A surface that mixes acidic side chains with oily ones poses an awkward chemical problem: a binder has to cover the hydrophobic parts without leaving the neighbouring carboxylates short of water or polar partners. The site here was such a surface, mostly helical, on a plasmid stabilization protein from Verrucomicrobiota, and the binder was a nanobody (VHH). Nothing was measured, and every structure and outcome below came from a structure prediction model.

Target sequence: MKSQPVEYLERIEDDLLQAFDFYDSWLADGAEKFTEKFDDAIRWIEWNPELYPKKYRFYRRVILQRSYYAVYYVIEERVTTVVAVLDMRQEPKRIRQMLEARRKLLRAKRNQKWRR

Starting nanobody: EVQLLESGGGLVQPGGSLRLSCAASGRLRVIFTMAWFRQAPGKERELVSEISIVGSTNYADSVKGRFTISRDNSKNTLYLQMNSLKPEDTAVYYCNAILVSRSSKSSYWGQGTLVTVSS

Backbone model:
Amino acid sequence: MKSQPVEYLERIEDDLLQAFDFYDSWLADGAEKFTEKFDDAIRWIEWNPELYPKKYRFYRRVILQRSYYAVYYVIEERVTTVVAVLDMRQEPKRIRQMLEARRKLLRAKRNQKWRR
Amino acid sequence: EVQLLESGGGLVQPGGSLRLSCAASGRLRVIFTMAWFRQAPGKERELVSEISIVGSTNYADSVKGRFTISRDNSKNTLYLQMNSLKPEDTAVYYCNAILVSRSSKSSYWGQGTLVTVSS
């Protein structure tokens, strides 16, 4: 399997803010602990994008170790794009709706580049 | 409280290079976003570059290709490598950090470091 760089949708910052708020309200140094788990997962995704299974259509999912959160990503030709970081306790239908909304943002980002 | 200390400013000729540093100290939490802003005399403060906790970067069009932002999360230090400097880059450069805590964000600013590009 071929490693490739990881990119992020802009909305990932909003997802991380929600996760930080939750973990800080729950654990001492919660946001820091979450960040360590997130960083570890990203290193693995970069090393082998196919490491984690598809869970909905072409979206792959890694569950952050000992956490309620998961990282959703898609493998593209030359990059791997993180599209969502979501609390797994949400209703599955709501998660799928979020992923579809994020897909529209990704498609717009790629079209914008190629229209030049 | 968090304190930001910029360094690396100075006088340089056009075409030259400088490397700015910003060290964060104090009661640090998760630093979500770090950025460089600049303010030239008589102008509004403007964003030069920013880098998120996920390493995503943005650059003002006027500096794209010449400036490179980076951060070392383990040291809570922000860098700005400035190459091919122009007189229009002359400004006070400010470090900015956004920290996240519970249901709030806190924005912190350094005192600034002067960059003068002149022959």

Numbering runs sequentially along each chain and follows no antibody scheme. Every replacement was made in the nanobody, and each trial was compared with the parent sequence, meaning the best design up to that point. The starting design could not be placed reliably on the target.

## Trial 1: V54W

V54W, in CDR2, gave weaker predicted binding and was dropped. Tryptophan offers far more hydrophobic surface than valine, but also needs far more room. Neither version had a dependable binding mode, so there were no contacts to explain the difference.

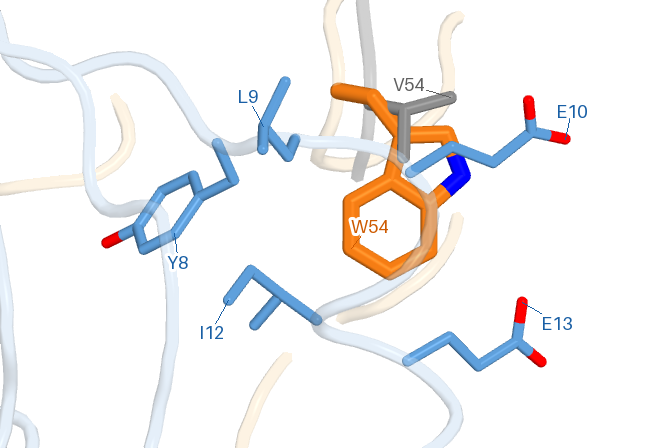
V54W near target Y8, I12 and E13, with the old binder laid onto the new pose; the old side chain is gray, the new one orange and the target's residues blue. The close-ups each come from a single predicted structure, whose polar contacts are dashed; the text counts only contacts that most of the models share.

## Trial 2: V54I

With V54I at the same position, predicted binding was stronger. A defined complex appeared, in which I54 rested against target Y8, I12 and E13. Isoleucine keeps valine's branched shape and adds one carbon, which plausibly reached this patch without tryptophan's bulk. This became the parent sequence.

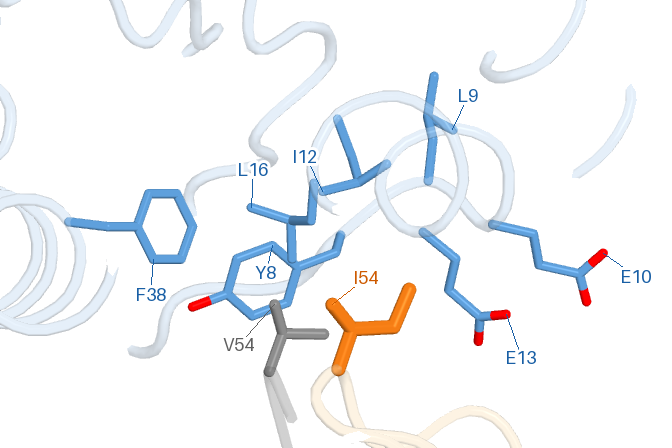
V54I with target Y8, I12, E13 and their neighbours.

## Trial 3: F32D and S101G

Combining F32D in CDR1 with S101G in CDR3 made predicted binding much weaker. In the parent sequence, F32 lay against target E13, L17 and F20, while S101 only grazed target D24. The variant had no reliable placement. Swapping an oily ring for a carboxylate beside a glutamate was the likelier cause, though the pair was tested together.

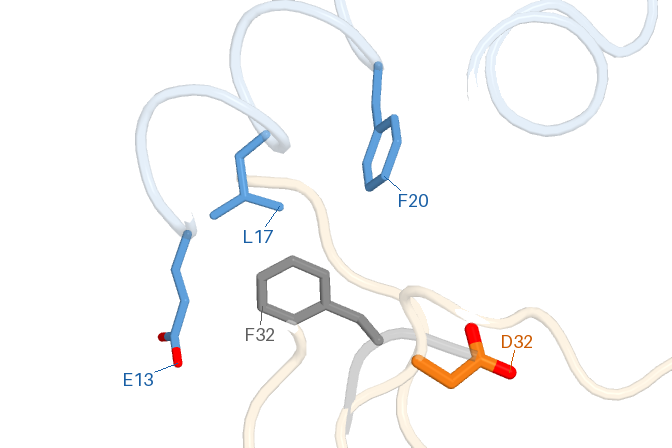
F32D by target E13, L17 and F20, with the variant laid onto the earlier design's pose.

## Trial 4: I54P and S103G

Predicted binding was far weaker after I54P in CDR2 and S103G in CDR3. I54 had covered target Y8, I12 and E13, and S103 had made a backbone hydrogen bond to target D24, but now no convincing complex formed. Proline restricts a backbone and glycine loosens it, so either could have disturbed its loop.

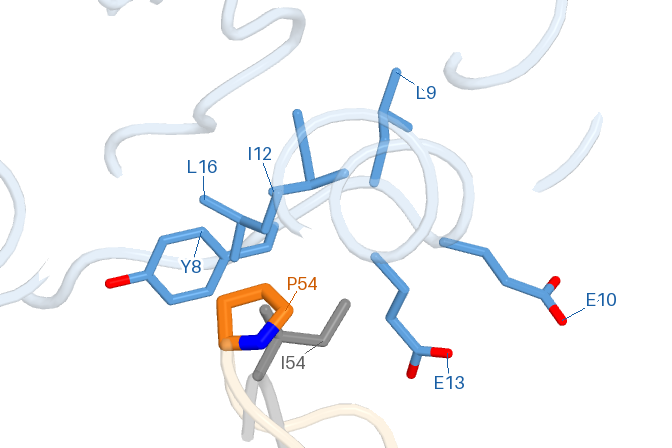
I54P with target Y8, I12, E13 and nearby residues.

## Trial 5: S103G

S103G alone strengthened predicted binding and was carried forward. The backbone hydrogen bond to target D24 gave way to a faint contact with target D21, so the contacts did not explain the gain. The result did point to proline as the likely problem in the previous trial.

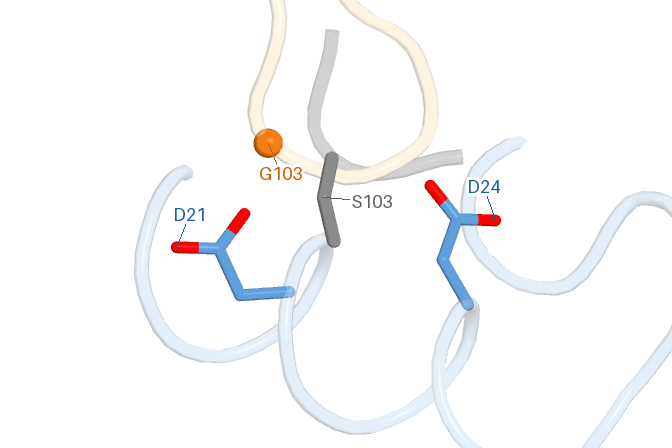
S103G beside target D21 and D24.

## Trial 6: F32H

F32H, in CDR1, left predicted binding much weaker. Histidine hydrogen-bonded to target E13 and still leaned on L17, but it lost phenylalanine's contact with target F20. A smaller, more polar ring was apparently a poor cover for this hydrophobic stretch of helix, even with a hydrogen bond in return.

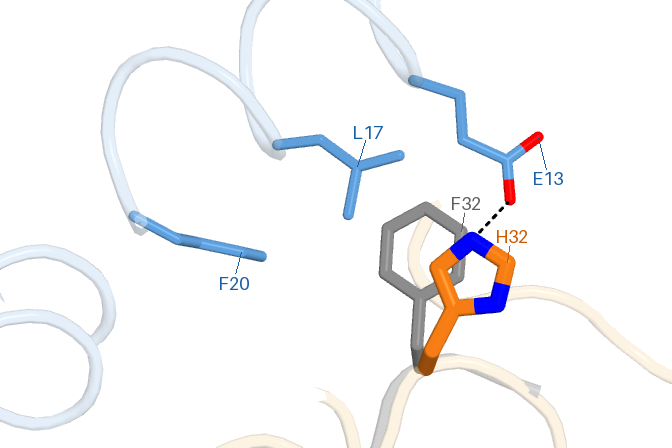
F32H with target E13, L17 and F20.

## Trial 7: F32G and I53V

The pairing of F32G in CDR1 and I53V in CDR2 weakened predicted binding sharply. No trustworthy complex remained. Glycine removed the whole ring that had met target E13, L17 and F20, and valine shortened a side chain that only just reached target L16 and F20. Both took away hydrophobic surface, and their shares could not be separated.

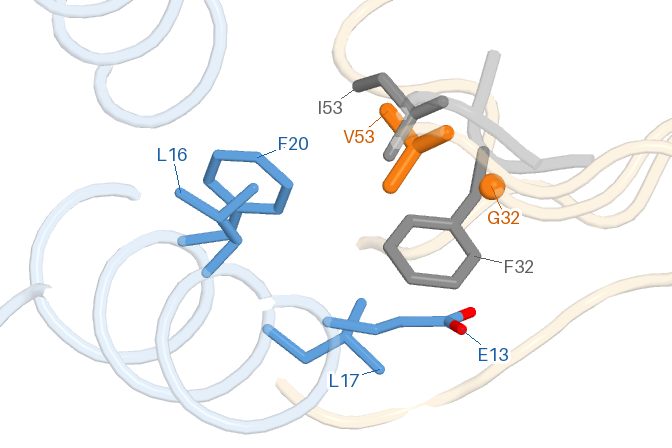
F32G and I53V with target E13, L16, L17 and F20.

## Trial 8: F32L and I54T

With F32L in CDR1 and I54T in CDR2, predicted binding was again far weaker, and the binder's position became uncertain. Leucine is hydrophobic but lacks the flat ring that had spanned target E13, L17 and F20. Threonine brought a hydroxyl to where I54 had lain against target Y8 and E13. Either could have spoiled the fit.

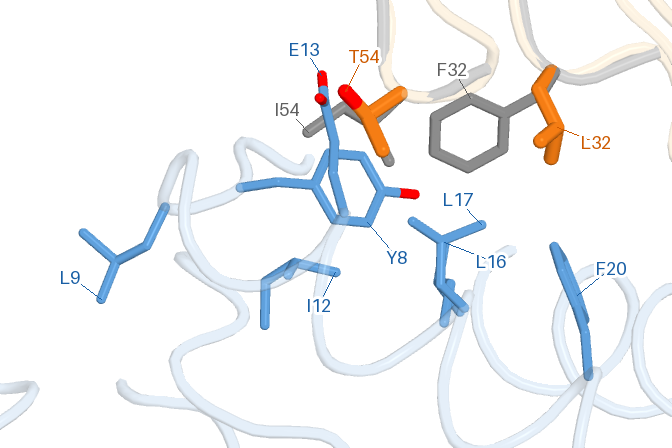
I54T and F32L near target Y8, E13, L17 and F20, with the variant laid onto the earlier design's pose.

## Trial 9: R29D and G103D

R29D in CDR1 plus G103D in CDR3 produced much weaker predicted binding. R29 had rested on target E32, and G103 had skimmed target D21. The variant could not be positioned with confidence. Each replacement put a negative charge near a target carboxylate, so repulsion was a reasonable explanation, though neither was tested alone.

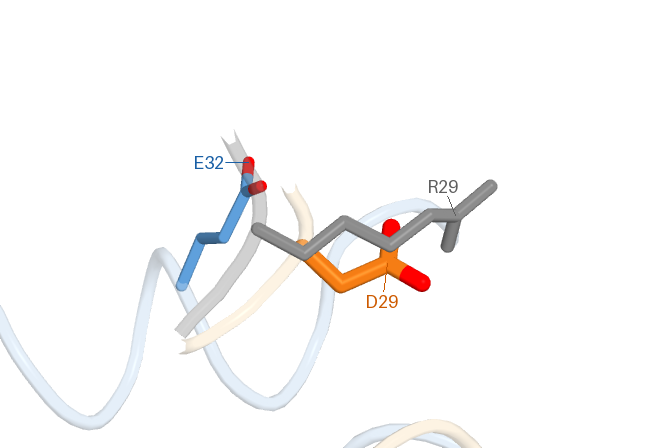
R29D beside target E32.

## Trial 10: I53S

After I53S, in CDR2, predicted binding was far weaker. I53 had made only light contact with target L16 and F20, yet with serine there was no reliable complex. The isoleucine may have shielded the edge of the hydrophobic patch or supported its own loop. A sparse contact evidently did not make a residue dispensable.

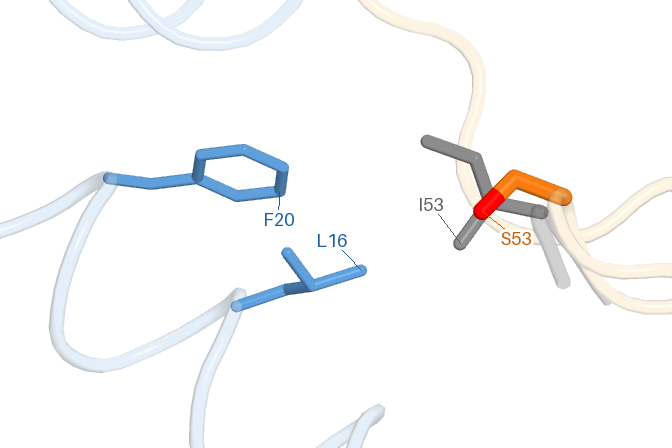
I53S near target L16 and F20, with the variant laid onto the earlier design's pose.

## Trial 11: V30I and F32L

V30I and F32L, both in CDR1, weakened predicted binding greatly and left the binding mode unresolved. V30 had nestled against target F20, A31 and E32, where an extra carbon might not have fitted. Leucine again replaced the ring on target E13, L17 and F20. Its presence in a second large loss made it suspect, without isolating it.

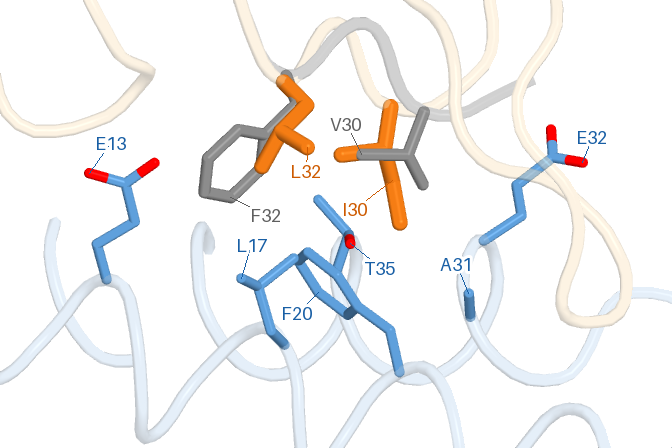
V30I and F32L with target E13, L17, F20, A31 and E32.

## Trial 12: F32R

Predicted binding became much weaker with F32R in CDR1. Arginine formed a salt bridge with target E13 and kept contact with L17, but no longer covered F20. Binder I53 settled against target F20, while binder S52 lost its hydrogen bond to target E13. The charge pair seemingly could not repay the loss of the ring and that bond.

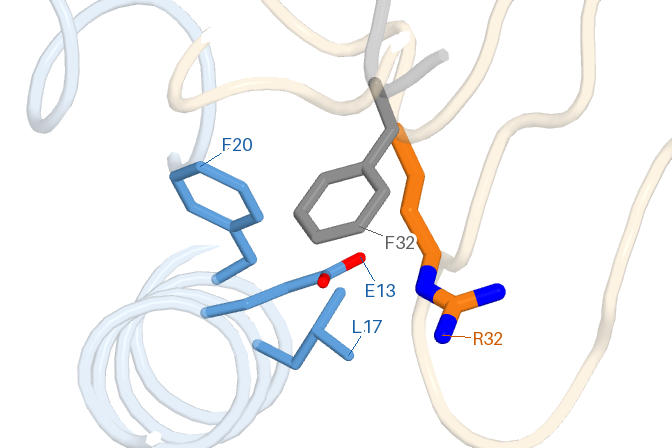
F32R with target E13, L17 and F20.

## Trial 13: F32W

F32W left predicted binding essentially unchanged, and the parent sequence kept phenylalanine. Tryptophan lay against target E13, L17 and F20 just as F32 had. This suggested that the position needed a large, mostly nonpolar aromatic face, and that extra ring area added little.

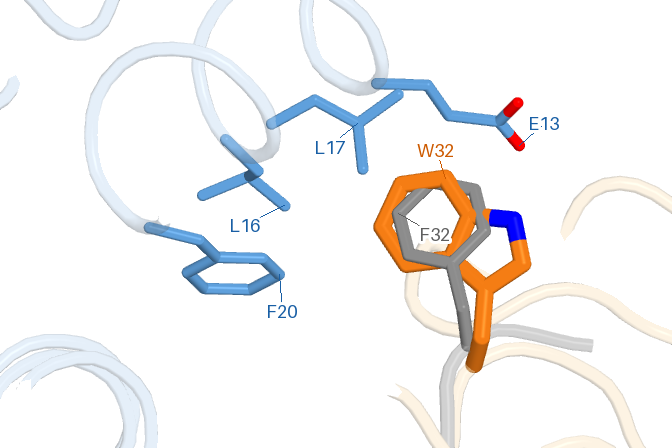
F32W with target E13, L16, L17 and F20.

## Trial 14: F32T

For F32T, predicted binding was far weaker. Threonine merely brushed target L17 and F20 and no longer reached E13. A short, partly polar side chain probably left bare much of the surface that phenylalanine or tryptophan could cover.

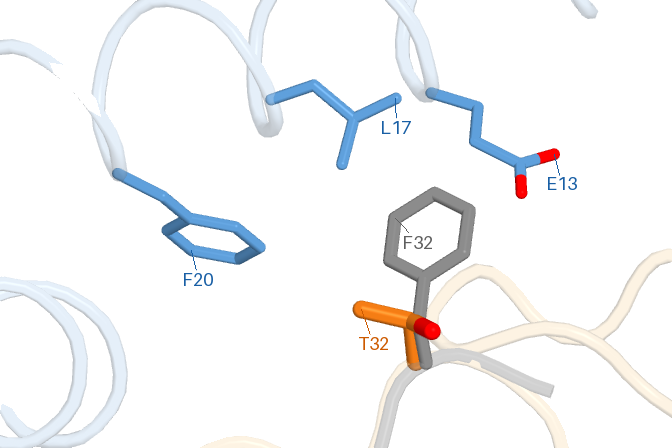
F32T with target E13, L17 and F20.

## Trial 15: T33A and S101G

T33A in CDR1 together with S101G in CDR3 gave stronger predicted binding, and both were kept. Position 33 had no lasting target contact either way. G101 retained serine's light touch on target D24 and added one on A31, while binder V100 came to rest on target F20. Glycine may have let CDR3 settle closer, although alanine could have helped indirectly. The result also made F32D the more probable culprit in trial 3.

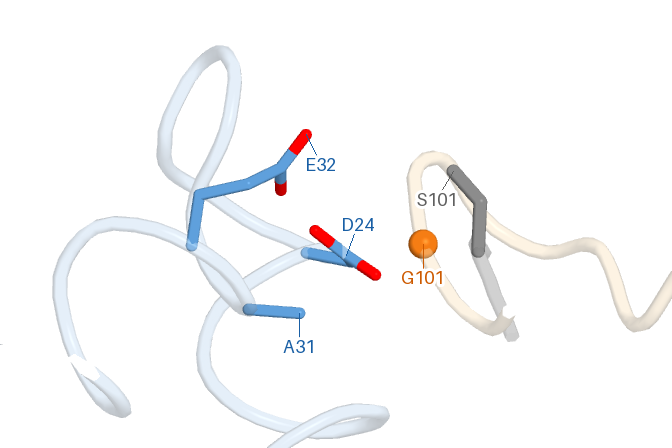
S101G near target D24, A31 and E32.

## Trial 16: G101R and R102S

The CDR3 replacements G101R and R102S made predicted binding much weaker. R101 grazed target D24 but missed A31. S102 kept the backbone hydrogen bond to D24 and lost arginine's salt bridge with target D29. Elsewhere, binder V100 met target L17 and binder G103 made a backbone hydrogen bond to target D21, while binder I54 lost touch with target I12. These mixed shifts identified no single cause.

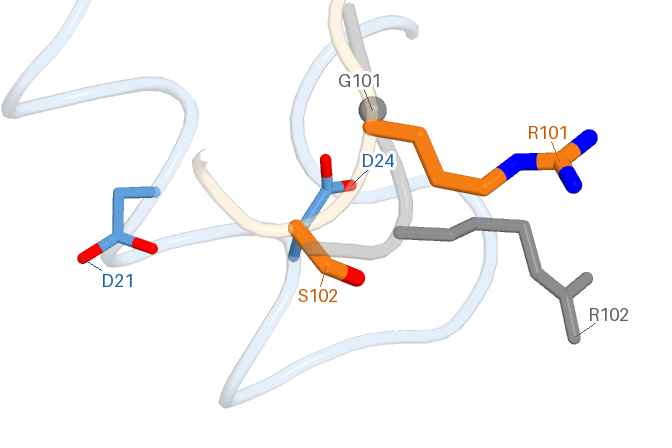
G101R and R102S near target D21 and D24, with the old binder laid onto the new pose.

## Trial 17: S56R and S106T

Predicted binding was stronger with S56R in CDR2 and S106T in CDR3, and both entered the parent sequence. S56 had hardly reached target E10 and E13, whereas R56 lay along E10 and formed a salt bridge with E13. Binder I54 lost its contact with target I12. Position 106 made no steady contact before or after, so the long, positive arginine was the likelier contributor, though it was not tested alone.

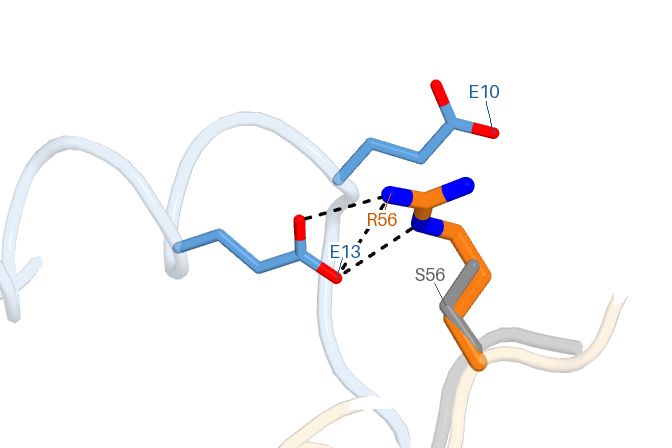
S56R with target E10 and E13.

## Trial 18: G101T and R102K

G101T and R102K, both in CDR3, resulted in weaker predicted binding. T101 still skimmed target D24 but lost A31. K102 preserved the backbone hydrogen bond to D24 but, despite its charge, not the salt bridge with target D29. Binder K105 gained contact with target L17. As in trial 16, a side chain at 101 may have crowded the loop, or leaving D29 without its partner may have been costly.

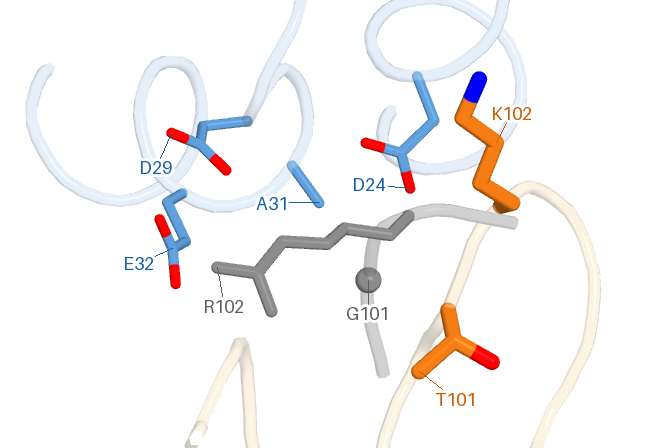
G101T and R102K near target D24, D29, A31 and E32.

## Trial 19: R102N and G103N

With R102N and G103N in CDR3, predicted binding was stronger, and both were retained. N102 kept the backbone hydrogen bond to target D24 and gave up the salt bridge with D29. This time, however, binder R27 and R29 paired with target D29, and R29 also paired with target E32.

G103 had only brushed target D24. N103 lay against it, made a backbone hydrogen bond to it, and also hydrogen-bonded to target S25 and the backbone of D21. A neutral amide can donate hydrogen bonds without the repulsion expected of aspartate, which probably suited this spot, although the credit belonged to the pair.

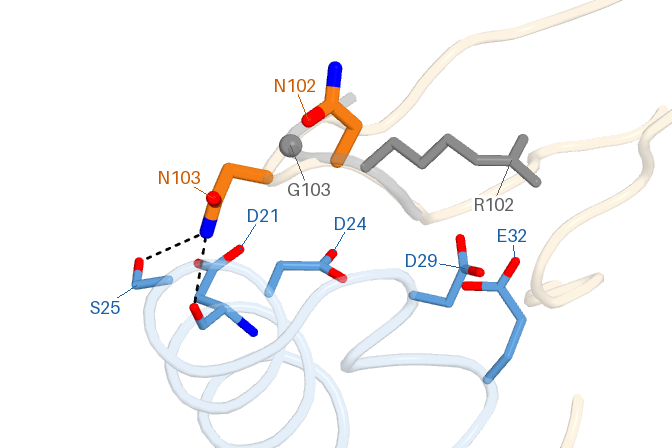
R102N and G103N with target D21, D24, S25, D29 and E32.

## What the predictions favored

The design from trial 19 was the best overall, with a confidently modelled interface and far stronger predicted binding than the start. It differed from the start by T33A, V54I, S56R, S101G, R102N, S103N and S106T.

Final nanobody: EVQLLESGGGLVQPGGSLRLSCAASGRLRVIFAMAWFRQAPGKERELVSEISIIGRTNYADSVKGRFTISRDNSKNTLYLQMNSLKPEDTAVYYCNAILVGNNSKTSYWGQGTLVTVSS

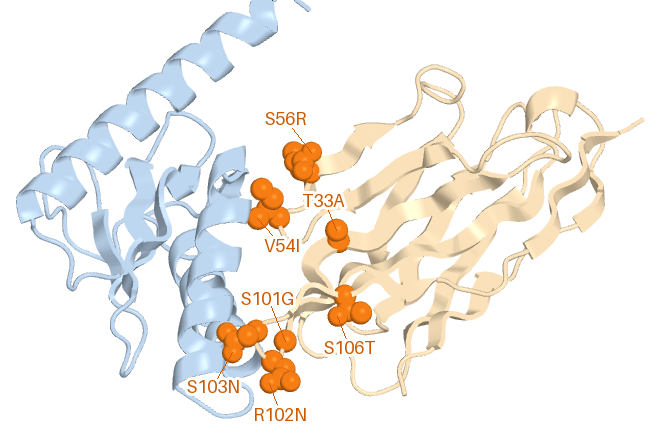
The whole final complex, with the target in pale blue, the binder in pale orange and side chains that differ from the start as orange spheres.

The predictions favored a hydrophobic centre over target L17 and F20. Binder position 32 needed phenylalanine or tryptophan, with V30, I53 and V100 also gathered on target F20. At binder position 54, against target Y8 and E13, isoleucine did better than valine or tryptophan.

Around that centre, they favored partners for the target's acids: binder R56 for target E10 and E13, S52 for E13, R27 and R29 for D29, and R29 for E32. In CDR3, the preferred combination was glycine at 101 and asparagines at 102 and 103, hydrogen-bonding along target D21, D24 and S25.

The clearest things to avoid were small, polar or charged side chains at binder position 32, even ones that bonded to target E13, and serine at 53. Paired replacements also argued, less firmly, against leucine at 32, proline at 54, larger residues at 101 and aspartates facing this already acidic surface.